The target is a transcriptional regulator of the ArsR family. Its binding site combines helical surfaces, carrying both hydrophobic and acidic side chains, with neighboring strands and loops.

Target sequence: MSESVYKALADATRRRILKLLGERPMTAGEIAEKFSLAKSTLSGHFMVLKNADLIQEERRGATIVYSLNLSVVDETMAALMDLFKVGKSSSMEEPELS

Starting antibody Fv: VH: QVQLQESGPGLVKPSETLSLTCTVSGFSVSDYLWHWVRQAPGKGLEWLGVILLGFVRQYNTPFTSRLTISVDTSKNQFSLKLSSVTAADTAVYYCARWSLAQKSHWGQGTLVTVSS VL: EIVLTQSPDFQSVTPKEKVTITCRASQSVGTALHWYQQKPDQSPKLLIKHGSTLESGIPSRFSGSGSGTDFTLTINSLEAEDAATYYCQQSYSSTVTFGQGTKLEIK

Backbone model:
């Protein structure tokens, strides 16, 4: 999992964008309406999410449709679960590390 | 041991609701992306939808008005309901744990026939 | 909606020969393309993930390559048990799609 995914998840607005896209793909306009924000205010957030590969876009004429990248979502979930399970262990040693 | 097992009626009448349940052992149903996929006799694989409890619930476009995927954490199950079925919905239905970072798992499949 | 088109639809092949199956996406999917094998009356089985990563337990005669729109599954030195239908599948979009399938038969 890349450093850019952790950076992308660190912002509350970006996490809310991901939650919306969990329900369905949306245009930038649809997302902007949910936040009551201008599309220009959200464009920086979309760039950070795209750079992390958490979302993907498709141009349809003048329209951009965003969707979750399920491969990255799956990889991110697996990595976080491994991190927390290791972090909750009473032992810092694992067979692979020794 | 990881197992996914589909269950539900093998025969459903047209216009009624097809209802299937996938029982999961070895993993918590809350922790992964869970998929439904179907395959009409002699045809290819068709993705129906995905659920990750609390985050993702998405359906293939032709099914958005008829399909509901849900999770029952107390029974460690996830389920599919497809309303207003026709003969075109006759298929083998698979549940699957989709893990591209780890090993993927599929149920054995269950044939559902839509016939009066 | 991302359409995946496989080629060929069907191929009859001799054991020990090299087999190549292609998958073309209607738009770039990066490396979020995966390959499945399905034998008659069985569930699909993941072979290759992320374009080229071999799934654990899959024989090394299977390999995948490609990124963007053009992907290839290769079987080096075909075995009799490789007779099956093969599907590509993309997870670039949260609207997942499969290719139409490629059926391999042994001569």
């Amino acid at each position: 999992m890349s450093e850019s995914v952790y950076k992308a998840l660190a912002d509350a607005t970006r996490r809310r964008i991901l939650k919306l896209l969990g329900e369905r793909p949306m245009t930038a306009g649809e997302i902007a309406e949910k936040f009551s924000l201008a599309k220009s205010t959200l464009s920086g957030h979309f760039m950070v999410l795209k750079n992390a590969d958490l979302i993907q876009e498709e141009r349809r004429g003048a329209t951009i449709v965003y969707s979750l990248n399920l491969s990255v979502v799956d990889e991110t979930m697996a990595a976080l679960m491994d991190l927390f399970k290791v972090g909750k262990s009473s032992s810092m040693e694992e067979p692979e590390l020794s | 041991q990881v197992q996914l097992q589909e269950s539900g009626p093998g025969l459903v009448k047209p216009s009624e609701t097809l209802s299937l349940t996938c029982t999961v052992s070895g993993f918590s149903v809350s922790d992964y992306l869970w998929h439904w996929v179907r395959q009409a006799p002699g045809k290819g694989l068709e993705w129906l939808g995905v659920i990750l409890l609390g985050f993702v619930r998405q359906y293939n476009t032709p099914f958005t008005s008829r399909l509901t995927i849900s999770v029952d954490t107390s029974k460690n199950q996830f389920s599919l309901k497809l309303s207003s079925v026709t003969a075109a919905d006759t298929a083998v239905y698979y549940c699957a744990r989709w893990s591209l970072a780890q090993k993927s798992h599929w149920g054995q499949g269950t044939l559902v026939t839509v016939s009066s | 909606e991302i359409v995946l088109t496989q080629s060929p639809d069907f191929q009859s092949v001799t054991p020990k020969e090299k087999v190549t199956i292609t998958c073309r996406a209607s738009q770039s999917v990066g490396t979020a393309l995966h390959w499945y094998q399905q034998k008659p009356d069985q569930s699909p089985k993941l072979l290759i993930k992320h374009g080229s990563t071999l799934e654990s337990g899959i024989p090394s005669r299977f390999s995948g390559s490609g990124s963007g729109t053009d992907f290839t599954l290769t079987i080096n030195s075909l075995e009799a048990e490789d007779a099956a239908t093969y599907y590509c599948q993309q997870s670039y979009s949260s609207t997942v799609t499969f290719g139409q399938g490629t059926k391999l038969e042994i001569k």

All structures and outcomes here are computed, and none is an experimental measurement. Antibody residues carry H: (heavy) or L: (light) and are numbered sequentially along each chain; target residues have no prefix.

Initially, CDR-H2 lies against L18, K19 and G22, CDR-H1 and CDR-H3 meet the helix bearing D74 and M81, and CDR-L3 runs along L68 to S71. Each mutant is built on and compared with the incumbent, the best design so far.

## Mutant 1: H:L33V and H:F55I

H:L33V with H:F55I is predicted to be severely damaging. Originally, H:L33 rests on D74 and H:F55 nestles among L18, K19, G22 and L68. The mutant cannot be placed reliably. Smaller, beta-branched side chains may fill these spaces poorly, but neither substitution can be blamed alone.

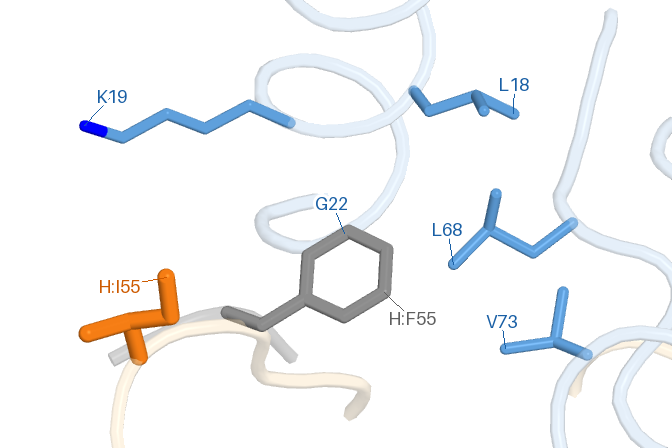
H:F55I near L18, K19, G22 and L68, with the old side chain gray, the new one orange and target residues blue. Each close-up shows one of several predicted models, with close polar atoms joined by dashes; some don't hold up in repeat predictions, and the text doesn't count them.

## Mutant 2: L:S93T

Computed binding goes up with L:S93T, making this the incumbent. Serine only grazes the target, whereas threonine hydrogen-bonds to E58 and packs against E58 and S67. Neighboring L:S94 gains hydrogen bonds to S67. The added methyl group plausibly helps seat the loop against the strands.

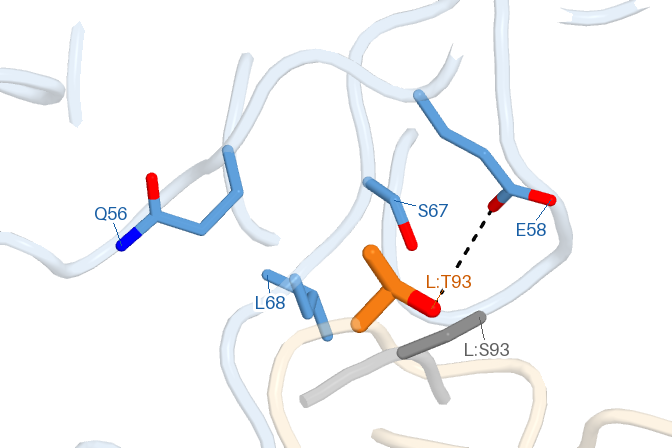
L:S93T beside Q56, E58 and S67.

## Mutant 3: L:Y92F

L:Y92F is predicted to be tolerated, without displacing the incumbent. Removing this CDR-L3 hydroxyl costs the hydrogen bond to Q56 but preserves ring packing, suggesting that the bond adds little.

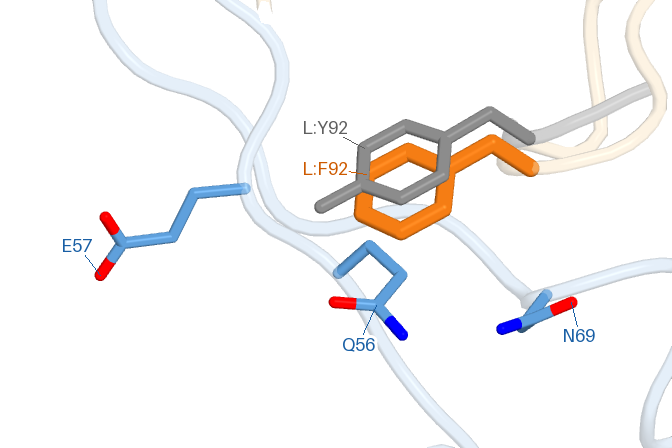
L:Y92F beside Q56, E57 and N69.

## Mutant 4: H:D31T and H:G54E

Together, H:D31T and H:G54E leave computed binding about level and are not kept. Threonine touches M81 as aspartate does. In CDR-H2, glutamate loses glycine's backbone hydrogen bond to K19, while H:Y32 gains contact with A78, perhaps compensating.

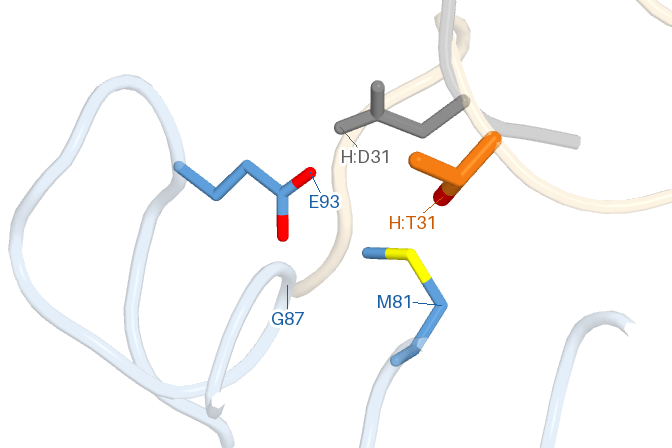
H:D31T near M81 and G87.

## Mutant 5: H:W98D and L:S94E

The calculation strongly disfavors H:W98D with L:S94E. In the incumbent, H:W98 skims D74, while L:S94 hydrogen-bonds to S67 and the L68 backbone. No dependable arrangement emerges for the mutant. Repulsion from acidic target residues or crowding at L:S94 could be responsible.

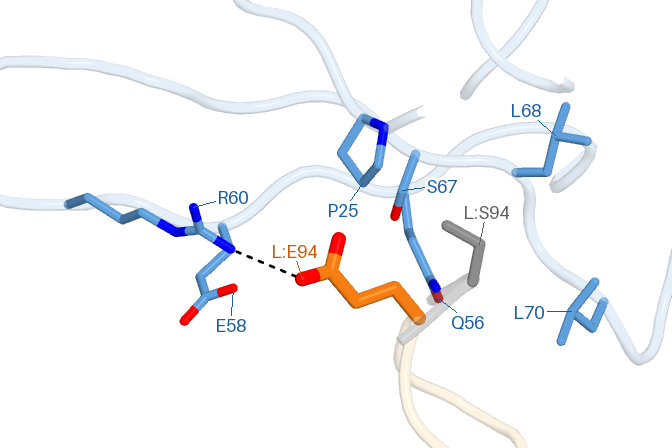
L:S94E near E58, S67, L68 and L70.

## Mutant 6: H:Y32S and L:S91D

H:Y32S with L:S91D is predicted to be advantageous, and both enter the incumbent. The CDR-H1 serine gives up tyrosine's packing on M81. In CDR-L3, a hydrogen bond to S71 gives way to backbone pairing with L70 and S71, plus packing against S71. L:H50 gains contact with E75, while L:T93 loses its E58 bond. The backbone pairing may explain the gain, though neither substitution is tested alone.

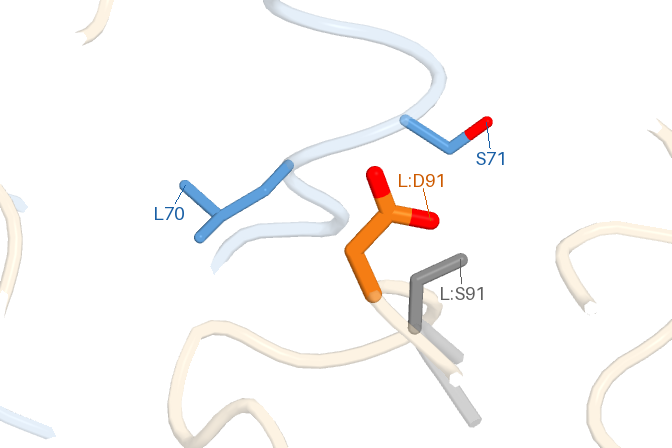
L:S91D beside L70 and S71.

## Mutant 7: H:Q102A

Computed binding hardly moves with H:Q102A, so the incumbent stays. This CDR-H3 glutamine only brushes A78, and alanine makes no lasting contact, consistent with a peripheral position. H:Q58 loses packing on E23, and L:H50 on E75, at no evident cost.

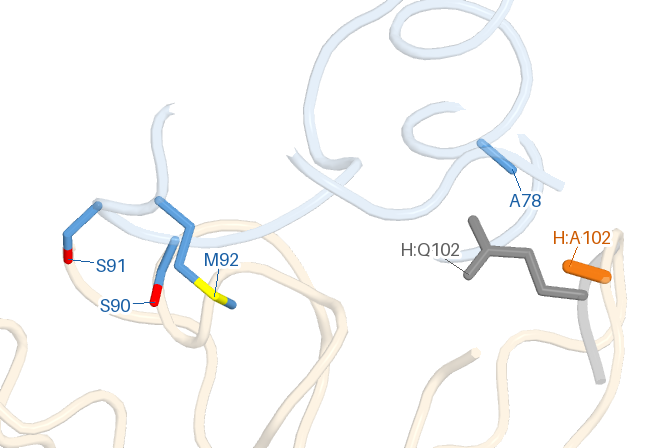
H:Q102A near A78 and M92.

## Mutant 8: H:S32P and H:V56I

With H:S32P and H:V56I, computed binding goes down sharply. Both original residues touch the target lightly, H:S32 at M77 and H:V56 at G22, L68 and L70. The mutant yields no trustworthy complex. Proline might distort CDR-H1, or isoleucine might crowd CDR-H2.

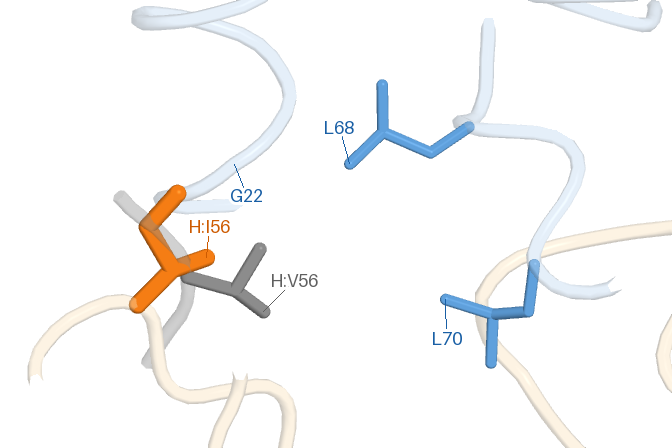
H:V56I near G22, L68 and L70.

## Mutant 9: H:S99D

H:S99D is predicted to be tolerated but is not adopted. A CDR-H3 hydrogen bond to D74 gives way to a close approach of negative charges. L:T93 regains its E58 bond, which may offset the expected repulsion.

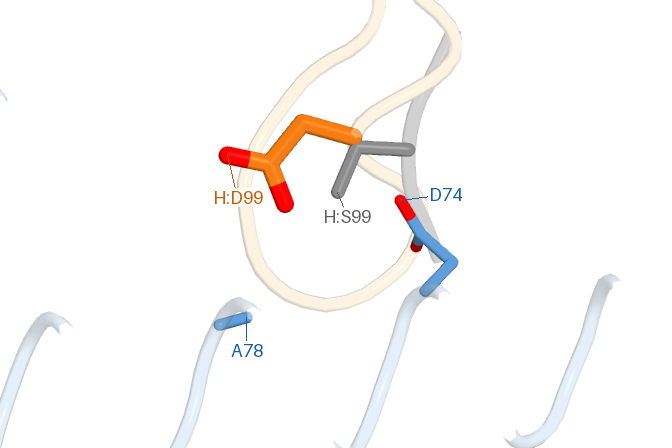
H:S99D beside D74 and A78.

## Mutant 10: H:D31S and H:S99G

The calculation is largely indifferent to H:D31S with H:S99G, and the incumbent stands. H:S31 contacts G87 in place of M81, and glycine loses serine's hydrogen bond to D74. Neither original side chain appears essential.

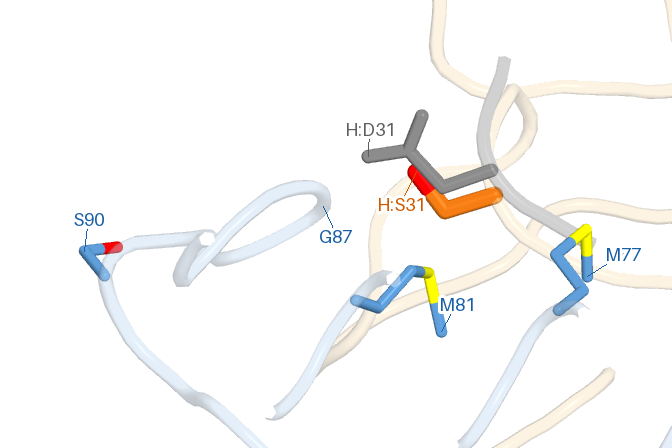
H:D31S near M77, M81 and G87.

## Mutant 11: H:Q58T and H:A101M

Pairing H:Q58T with H:A101M is predicted to be neutral, so neither is retained. The shorter threonine still bonds to the G22 backbone but loses the L21 bond and packing on G22 and E23. Methionine settles against A78, which alanine scarcely reaches. Loss and gain may cancel.

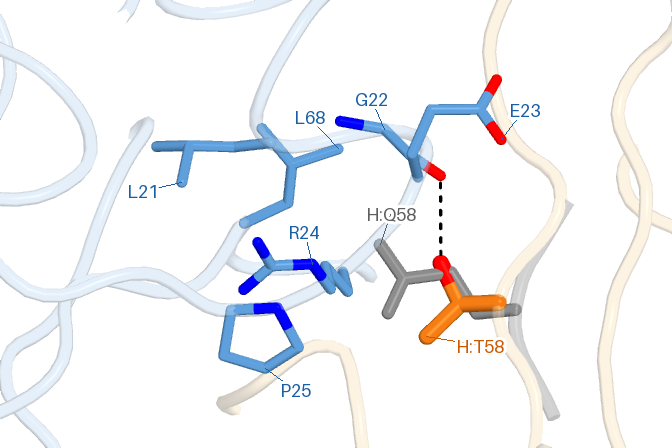
H:Q58T beside L21, G22 and E23.

## Mutant 12: H:D31H

H:D31H leaves computed binding essentially unchanged and is set aside. Histidine preserves packing against M81, while L:H50 loses contact with E75. The M81 contact apparently needs no negative charge.

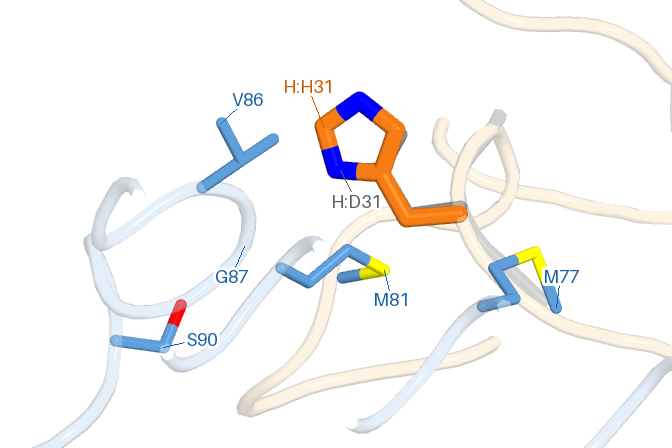
H:D31H near M77, M81 and V86.

## Mutant 13: H:V56I

Alone, H:V56I is predicted to be tolerated, and the incumbent remains. The larger side chain turns a glancing contact with L68 into packing, without benefit. This points to the proline, alone or in combination, as the problem in mutant 8.

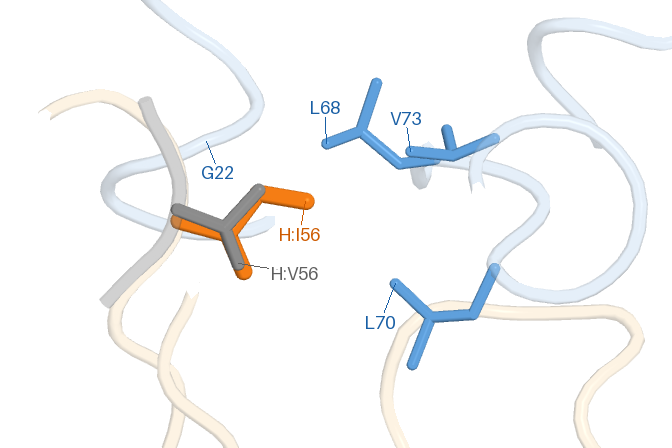
H:V56I near G22, L68, L70 and V73.

## Mutant 14: L:T93N

L:T93N is disfavored by the calculation. Threonine sits against S67, whereas asparagine only skims the surrounding residues, and L:Q27 loses its bond to the E57 backbone. Threonine's compact, branched shape seems to matter more than polarity alone.

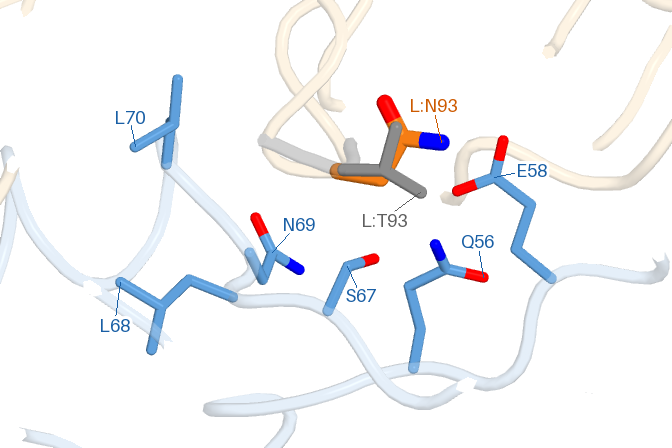
L:T93N among Q56, E58, S67 and L68.

## Mutant 15: H:L53H and H:W98L

The calculation favors H:L53H with H:W98L, and both join the incumbent. Neither H:L53 nor its replacement contacts the target consistently, and H:L98 drops tryptophan's faint touch on D74. Packing by H:Q58 on G22 and E23, and by L:H50 on E75, also disappears. The contacts do not explain this gain.

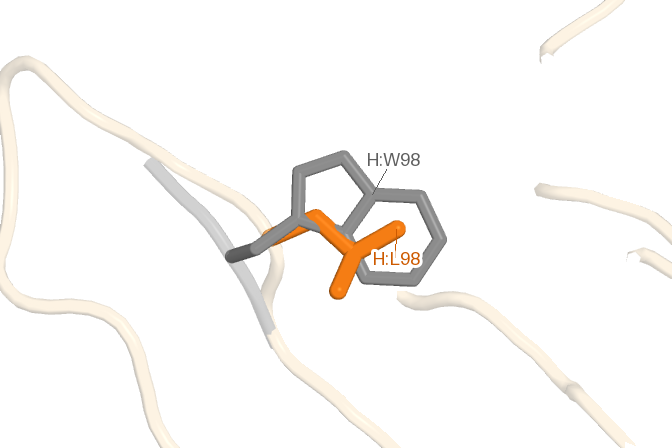
H:W98L, with no target residue close enough to draw.

## Mutant 16: L:Q27D

Computed binding holds about steady with L:Q27D, which is not carried forward. This CDR-L1 glutamine hydrogen-bonds to the E57 and R59 backbones, while aspartate makes no stable contact. Bonds from L:E1 to E58 and L:S94 to S67 also vanish, so the contacts alone would suggest a penalty that does not appear.

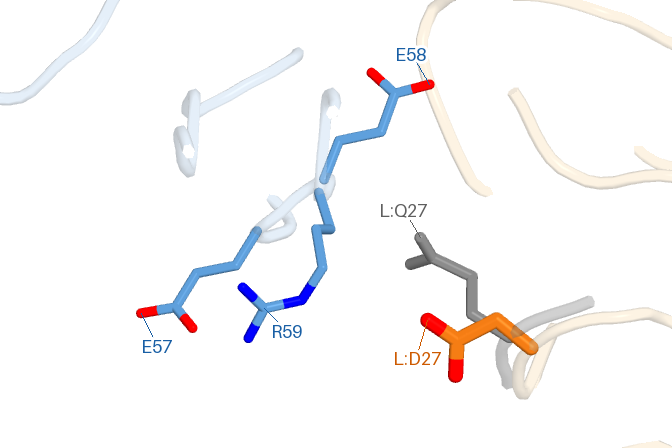
L:Q27D near E57, E58 and R59.

## Mutant 17: H:L33A and L:T95D

H:L33A with L:T95D is predicted to be damaging. Alanine trades leucine's packing on D74 for a backbone hydrogen bond. Aspartate turns a hydrogen bond with R60 into a salt bridge but approaches the like-charged E58. Despite new heavy-chain packing on L70 and R24, H:L100 and H:A101 lose their backbone bonds to D74, as does L:D91 to L70. These losses and the repulsion may outweigh the gains.

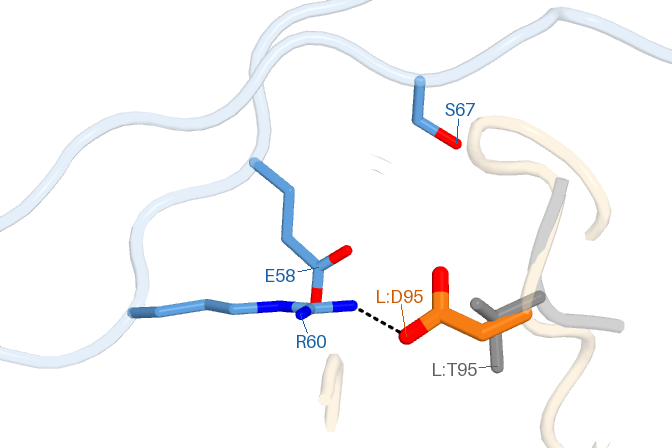
L:T95D near E58, R60 and S67.

## Mutant 18: H:F55M and L:T93H

When H:F55M accompanies L:T93H, computed binding goes down. Methionine merely grazes K19 and G22, losing phenylalanine's broad packing. Histidine lies against Q56 and E58 and bonds to S67, but threonine's E58 bond goes, along with those from L:Q27 to E57 and L:S94 to S67. Either the missing aromatic ring or the bulkier CDR-L3 residue could account for the decline.

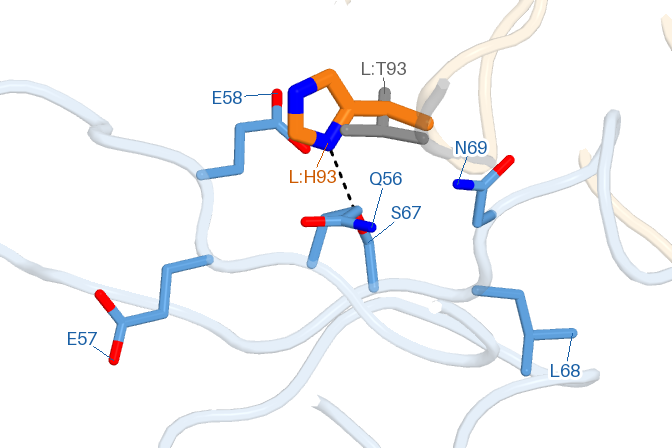
L:T93H among Q56, E58 and S67.

## The final design and the target's preferences

The best design overall is mutant 15, carrying H:Y32S, H:L53H, H:W98L, L:S91D and L:S93T. The calculation strongly favors it over the start and models its interface with confidence.

Final sequence: VH: QVQLQESGPGLVKPSETLSLTCTVSGFSVSDSLWHWVRQAPGKGLEWLGVILHGFVRQYNTPFTSRLTISVDTSKNQFSLKLSSVTAADTAVYYCARLSLAQKSHWGQGTLVTVSS VL: EIVLTQSPDFQSVTPKEKVTITCRASQSVGTALHWYQQKPDQSPKLLIKHGSTLESGIPSRFSGSGSGTDFTLTINSLEAEDAATYYCQQDYTSTVTFGQGTKLEIK

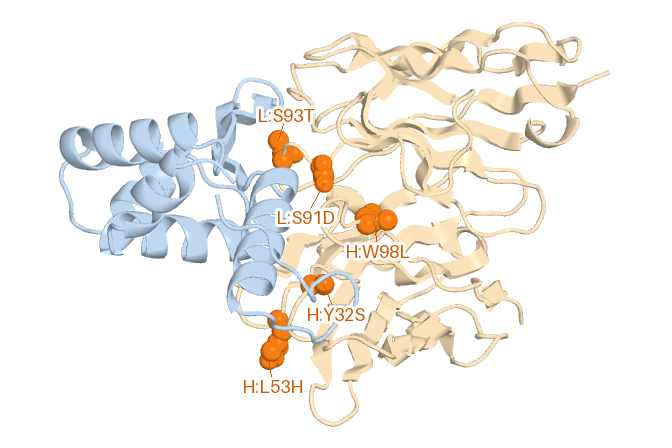
The final complex, with the target pale blue, the binder pale orange and side chains that differ from the start as orange spheres.

The predictions favor hydrophobic heavy-chain packing on the helices: aromatic H:F55 against L18, K19 and G22, H:L52 against M77, and H:L33 against D74. Designs that shrink H:F55 or H:L33 fare worse, though always with a second substitution present. Backbone hydrogen bonds tie CDR-H2 to K19 and G22, and CDR-H3 to D74.

In CDR-L3, the predictions favor backbone pairing through L:D91 and the small L:S94, an aromatic ring against Q56, and, most clearly, threonine at L:93. There is more freedom at H:31, H:56, H:99, H:102 and L:27. Avoid asparagine at L:93 and, on the weaker evidence of paired substitutions, histidine there, proline at H:32, and acidic side chains at H:98, L:94 or L:95.